Editing an antibody Fv against a GntR repressor

The target was the probable D-xylose utilization operon transcriptional repressor (gntR) of Paenarthrobacter nicotinovorans.

Target sequence: MDATSKRLTRTTVASQVRDFIVMEIAQGRLPLGAPVREMEIAAQLGTSQTPVREAFRELAALGLLESRIHVGTRVRQLAEKDLVEAVPIRSALEGIAGRLAANNYHKHAEEVRGSFEAMKEVAEGGDRRVFAAASTTFHRSVVRAAENASLLRAWNALGIEVMTILAMASSDIPLDDAAESHRPIVDALEAGDPELAEHALTHHVAAYLPATAHSNGGVDAAVQAS

Starting Fv, numbered sequentially along each chain: VH: EVQLVESGGGLVQPGGSLKLSCAASGFTFSGYAMNWVRQAPGKGLEWVARIRSKANSYATYYADSVKDRFTISRDDSKNTAYLQMNNLKTEDTAVYYCARNPYKYLSHFDYWGQGTLVTVSS VL: QTVVTQEPSLTVSPGGTVTLTCGSSTGAVTEGHYPNWVQQKPGQAPRGLIGDTYNKHSGTPARFSGSLLGGKAALTLSGVQPEDEAEYYCLLYYGGAWVFGGGTKLTVL

All structures and binding effects here were predicted by computation, and none was measured.

Design 1 made the light-chain edit H33Y in CDR-L1, and predicted binding was unchanged. Neither it nor the starting design had a reliable pose, so there were no contacts to compare. The starting design remained the incumbent.

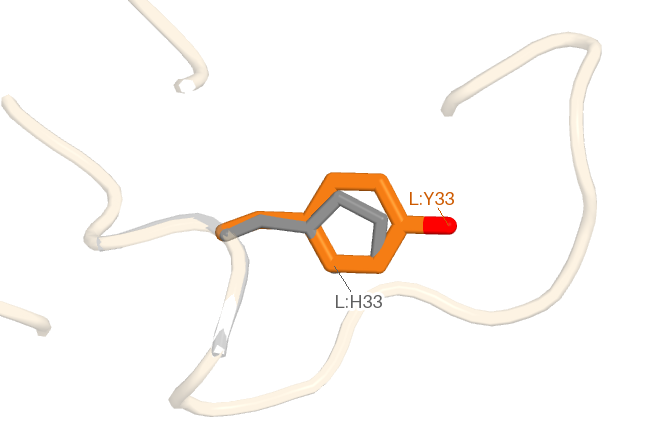
Light-chain H33Y, with the old binder laid onto the new pose, the old side chain gray and the new one orange; target residues, blue in the close-ups, are too distant to appear here. In every panel, a dashed line is a polar contact in that particular model; only those that persist from model to model count as bonds in the text.

Design 2 combined light-chain E31D, G32S and H33Y, which seemed inconsequential for predicted binding. This broader change to CDR-L1 still left the Fv without a dependable placement, and it was not kept.

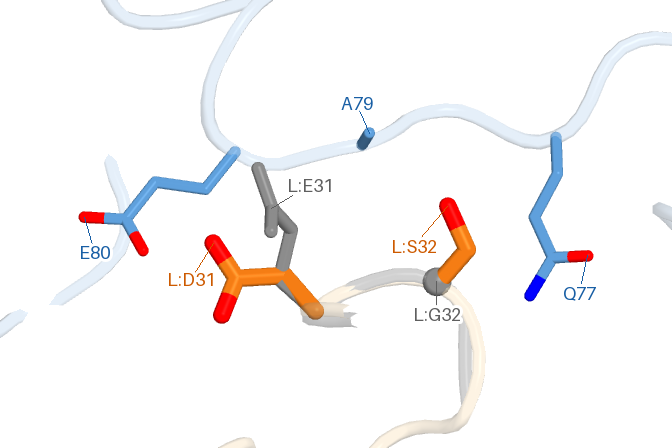
Light-chain E31D and G32S near target Q77, A79 and E80, with the old binder laid onto the new pose.

Design 3, with heavy-chain A59D in CDR-H2 and L106F in CDR-H3, was predicted to bind better. A credible pose emerged, in which heavy-chain F106 lay against target A118 and V122, a nonpolar helical patch suited to an aromatic ring. Heavy-chain D59 made no lasting contact, so the phenylalanine was the likelier contributor, although this design did not separate the two. Both edits were carried forward.

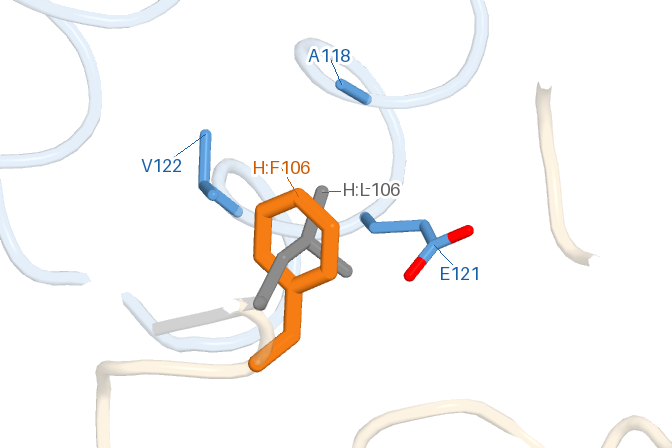
Heavy-chain L106F near target A118, E121 and V122, with the old binder laid onto the new pose.

In design 4, predicted binding after heavy-chain Y105D was reduced. The CDR-H3 tyrosine had only grazed target V130, yet with aspartate the pose became uncertain. So slight a contact did not explain the loss. The edit was dropped.

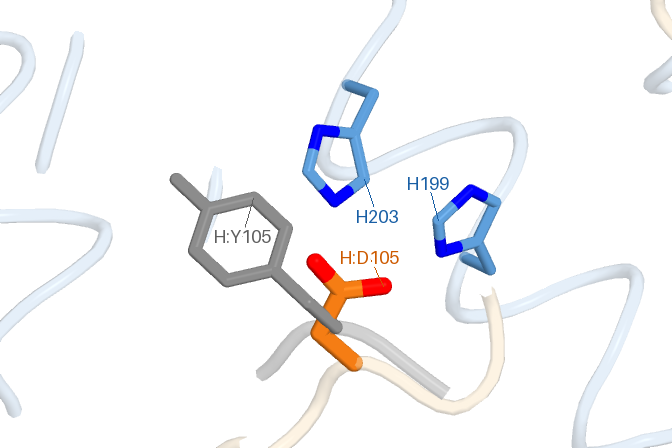
Heavy-chain Y105D near target H199 and H203, with the old binder laid onto the new pose.

Design 5 placed heavy-chain K54T in the incumbent, where it appeared highly favorable to predicted binding. Neither residue at this CDR-H2 position held a contact with the target. Nearby, heavy-chain N56 gained a hydrogen bond to target E124, while light-chain Y54 lost its packing against target F20. The benefit may therefore have come indirectly, through how the loop sat. This became the incumbent.

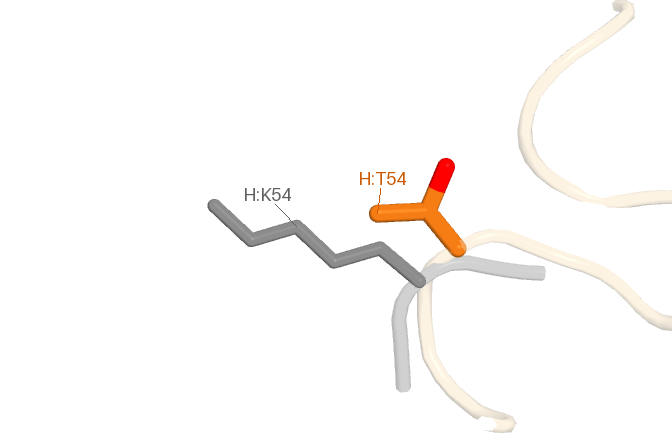
Heavy-chain K54T, with no target residue close enough to be drawn.

Design 6, carrying light-chain G32S and H33Y, was predicted to bind far worse. In the incumbent, light-chain G32 had brushed target S115 and T137, and light-chain H33 had hydrogen-bonded to target E110. After the edits, no reliable pose remained. Losing that bond or the flexibility of glycine may have mattered, and the pair was set aside.

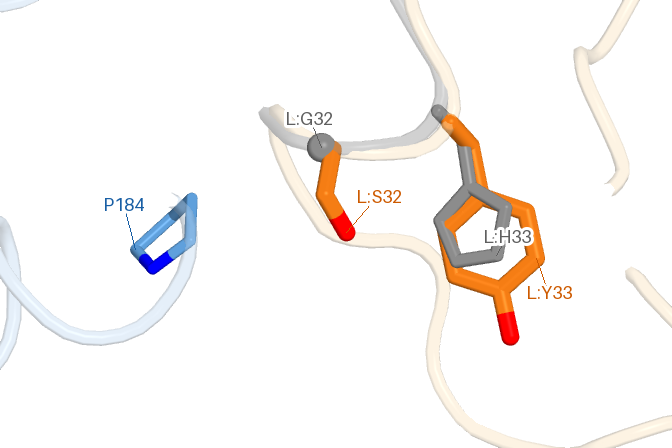
Light-chain G32S and H33Y near target P184, with the old binder laid onto the new pose.

Design 7 joined heavy-chain S107L to light-chain G32S and H33Y, and predicted binding was about level with the incumbent's. In a shifted pose, light-chain S32 hydrogen-bonded to target E111 and R144, and both it and light-chain Y33 packed against target E111, replacing the old contacts at those positions. Heavy-chain L107 in CDR-H3 lightly touched target A118 and E121, where serine had made no stable contact. Heavy-chain R52 and S53 also gained hydrogen bonds to target K120 and E124, respectively. As the only difference from design 6, the leucine evidently offset the cost of the light-chain pair, but the incumbent stayed.

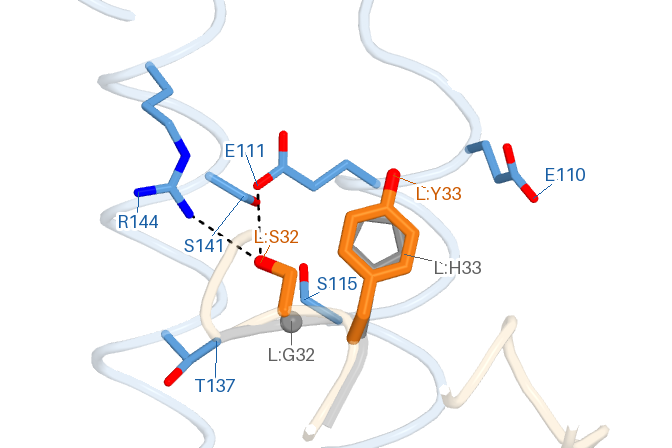
Light-chain G32S and H33Y among target E110, E111, S115, T137 and R144.

Design 8 combined heavy-chain S107L with light-chain E31D, G32S and H33Y, a set that seemed favorable to predicted binding. Light-chain E31 had packed against target T137 and formed salt bridges with target R140 and R144. Aspartate kept all of these and added a hydrogen bond to the threonine. Light-chain S32 and Y33 repeated their contacts from design 7, light-chain T30 gained a hydrogen bond to target R144, and heavy-chain L107 grazed target E121. Only light-chain E31D distinguished this design from design 7, suggesting that the shorter acid fitted the loop more closely to the helix. All four edits were kept.

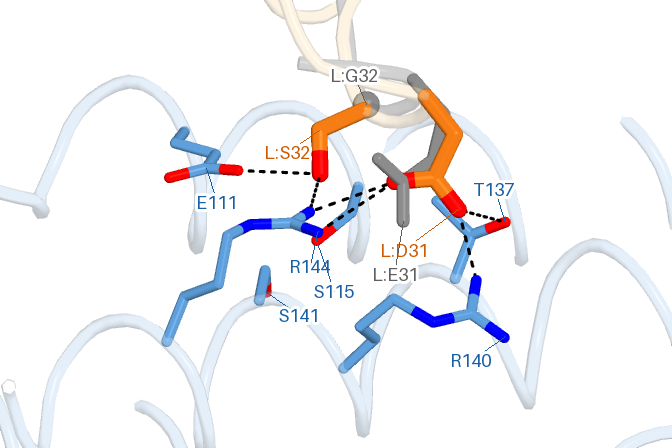
Light-chain E31D and G32S among target E111, T137, R140 and R144.

Design 9, with heavy-chain R50K, Y103K and F106L plus light-chain D31Q, was predicted to bind worse. Heavy-chain K50 preserved the CDR-H2 salt bridge to target E121, but heavy-chain K103 only skimmed target G125, where tyrosine had packed. Heavy-chain L106 lay against target E121 and E124, giving up the ring's contacts with target A118, V122 and V130. Neutral light-chain Q31 lost both salt bridges and held only a hydrogen bond to target R140. The pose shifted, and gains such as a salt bridge from heavy-chain K104 to target D127 apparently fell short of compensating. No single edit could be blamed, and none was kept.

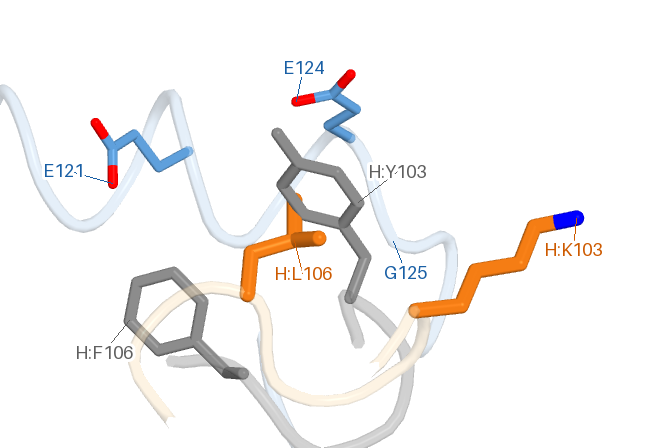
Heavy-chain F106L and Y103K near target E121, E124 and G125, with the old binder laid onto the new pose.

In design 10, predicted binding after heavy-chain T54K, D59A, N101V and Y105D together with light-chain D52H was improved. In CDR-L2, light-chain D52 had lacked a stable contact, whereas histidine packed against target A133 and hydrogen-bonded to target T137. Heavy-chain positions 54, 59 and 101 held no contact before or after, and heavy-chain D105 just reached target V130. Elsewhere, heavy-chain L107 settled against target A118 and V122, while losses included the salt bridge from heavy-chain R52 to target E124.

The histidine offered the most direct explanation, but it was not tested alone. This design also reversed the edit of design 5 and included that of design 4, so those effects may have depended on their background or been outweighed here. All five edits entered the incumbent.

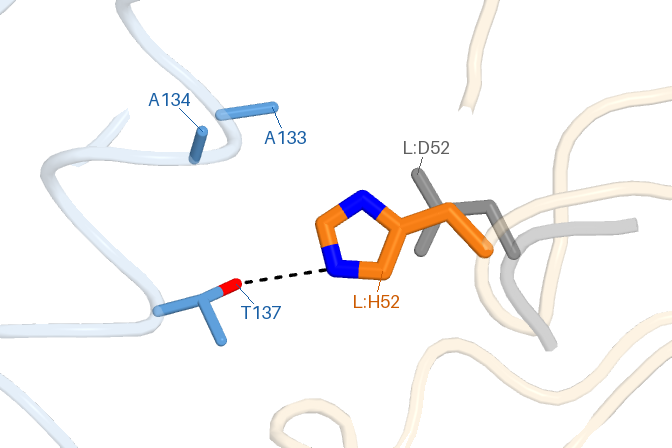
Light-chain D52H beside target A133, A134 and T137.

Design 11 introduced heavy-chain A59D and L107F with light-chain K56R, which together seemed to matter little for predicted binding. Heavy-chain F107 kept leucine's packing and added target E121, while heavy-chain D59 found no partner. In CDR-L2, light-chain K56 had grazed target Q44, and its replacement sat near the like charge of target R29. Light-chain S65 gained a hydrogen bond to target Q44, but heavy-chain S53 and N56 lost theirs to target E124. Gains and losses plausibly cancelled, and the incumbent stood.

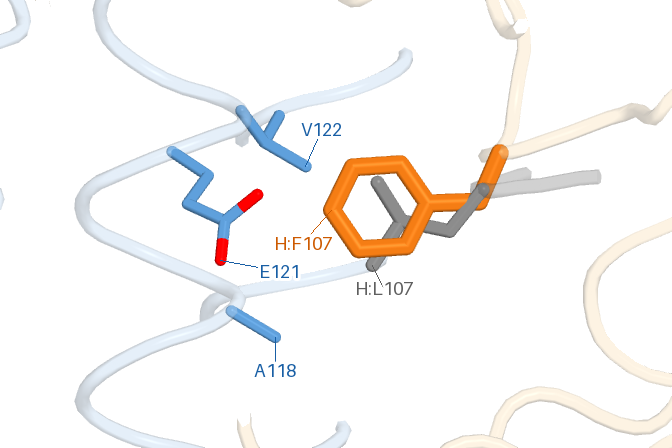
Heavy-chain L107F beside target A118, E121 and V122.

Design 12, the heavy-chain A55K variant, was predicted to bind slightly better. The CDR-H2 alanine had rested against target E124. The longer, positively charged lysine kept that contact and reached target D176 to form a salt bridge, which probably accounted for the small gain. The edit was carried forward.

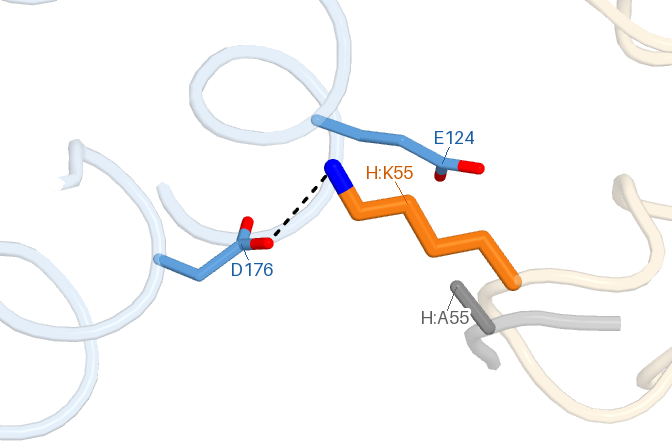
Heavy-chain A55K beside target E124 and D176.

In design 13, predicted binding after heavy-chain F106L alone was reduced. Phenylalanine had spanned target Q27 and V130, whereas leucine lay against target V130, A133 and A134. Despite some new contacts elsewhere, heavy-chain L107 lost its packing against target V122 and light-chain D31 lost its hydrogen bond to target T137. The larger ring may thus have helped seat both loops, and the incumbent retained it.

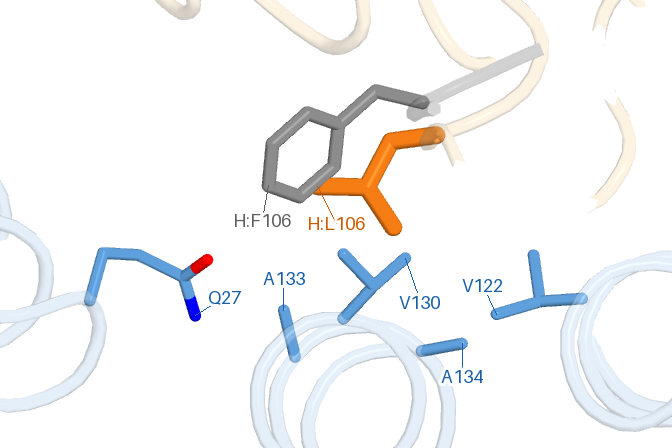
Heavy-chain F106L among target Q27, V122, V130, A133 and A134.

Design 14 placed heavy-chain K55A and V101I and light-chain H52S in the incumbent, and they appeared unfavorable to predicted binding. Heavy-chain A55 gave up the salt bridge to target D176 and only brushed target E124. Light-chain S52, presumably too short, lost histidine's contacts with target A133 and T137. Heavy-chain position 101 held no contact with either side chain. The result was consistent with useful roles for the lysine and histidine, without separating them, and the edits were dropped.

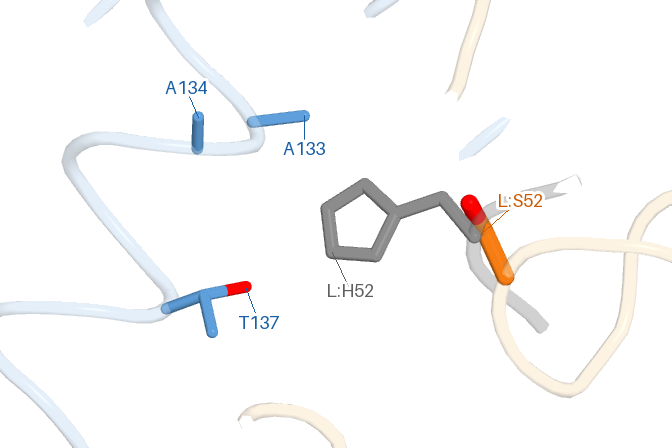
Light-chain H52S beside target A133, A134 and T137.

Design 15, with heavy-chain Y103R and light-chain S32R and Y33K, was predicted to bind far worse. Heavy-chain Y103 had packed against target E121 and E124, light-chain S32 had hydrogen-bonded to target E111 and R144, and light-chain Y33 had rested on target E111. With three long, basic side chains in their place, no trustworthy pose remained. Lost aromatic packing, crowding or repulsion from target R144 could each have outweighed any attraction to the glutamates. The edits were not kept.

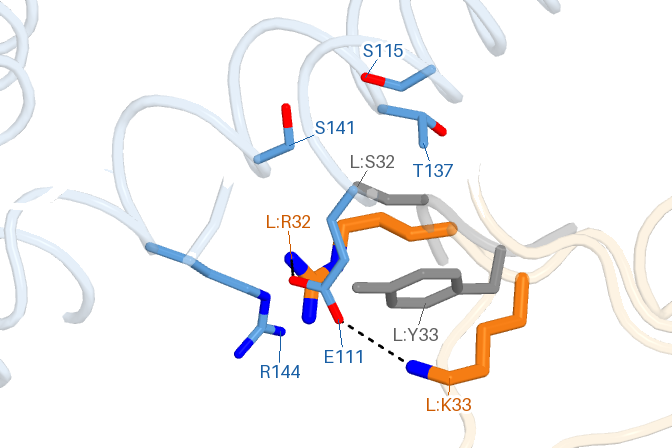
Light-chain S32R and Y33K among target E111, S115, T137, S141 and R144.

The best design overall was design 12, which had a confidently modelled interface and was predicted to bind far better than the start. It carried heavy-chain A55K, N101V, Y105D, L106F and S107L, and light-chain E31D, G32S, H33Y and D52H.

Final sequence: VH: EVQLVESGGGLVQPGGSLKLSCAASGFTFSGYAMNWVRQAPGKGLEWVARIRSKKNSYATYYADSVKDRFTISRDDSKNTAYLQMNNLKTEDTAVYYCARVPYKDFLHFDYWGQGTLVTVSS VL: QTVVTQEPSLTVSPGGTVTLTCGSSTGAVTDSYYPNWVQQKPGQAPRGLIGHTYNKHSGTPARFSGSLLGGKAALTLSGVQPEDEAEYYCLLYYGGAWVFGGGTKLTVL

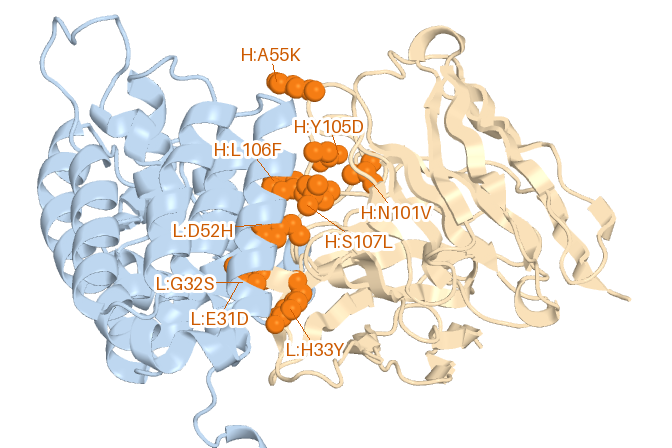
The whole final complex, with the target pale blue, the binder pale orange and the side chains that differ from the start as orange spheres.

On the heavy-chain side, the predictions favored basic and hydrogen-bonding residues facing the target's acids. Heavy-chain R50, R52 and K55 formed the salt bridges to target E117, E121, E124 and D176, with heavy-chain S53 and N56 hydrogen-bonding to target E124. Beside them, the preferred packing came from heavy-chain Y103 on target E121 and E124, an aromatic ring at heavy-chain 106 against target Q27 and V130, and a nonpolar side chain at heavy-chain 107 against target V122.

On the light-chain side, they favored a short acid at position 31 for target T137, R140 and R144. A small hydroxyl at light-chain 32 and tyrosine at 33 suited the region around target E111, though only in designs that also had a bulky nonpolar residue at heavy-chain 107. Histidine at light-chain 52 probably helped by reaching target A133 and T137.

The predictions disfavored leucine at heavy-chain 106. On the less direct evidence of combined edits, they also disfavored neutralizing light-chain 31, shortening light-chain 52 and heavy-chain 55, and putting long basic side chains at heavy-chain 103 and light-chain 32 and 33, even with target glutamates nearby.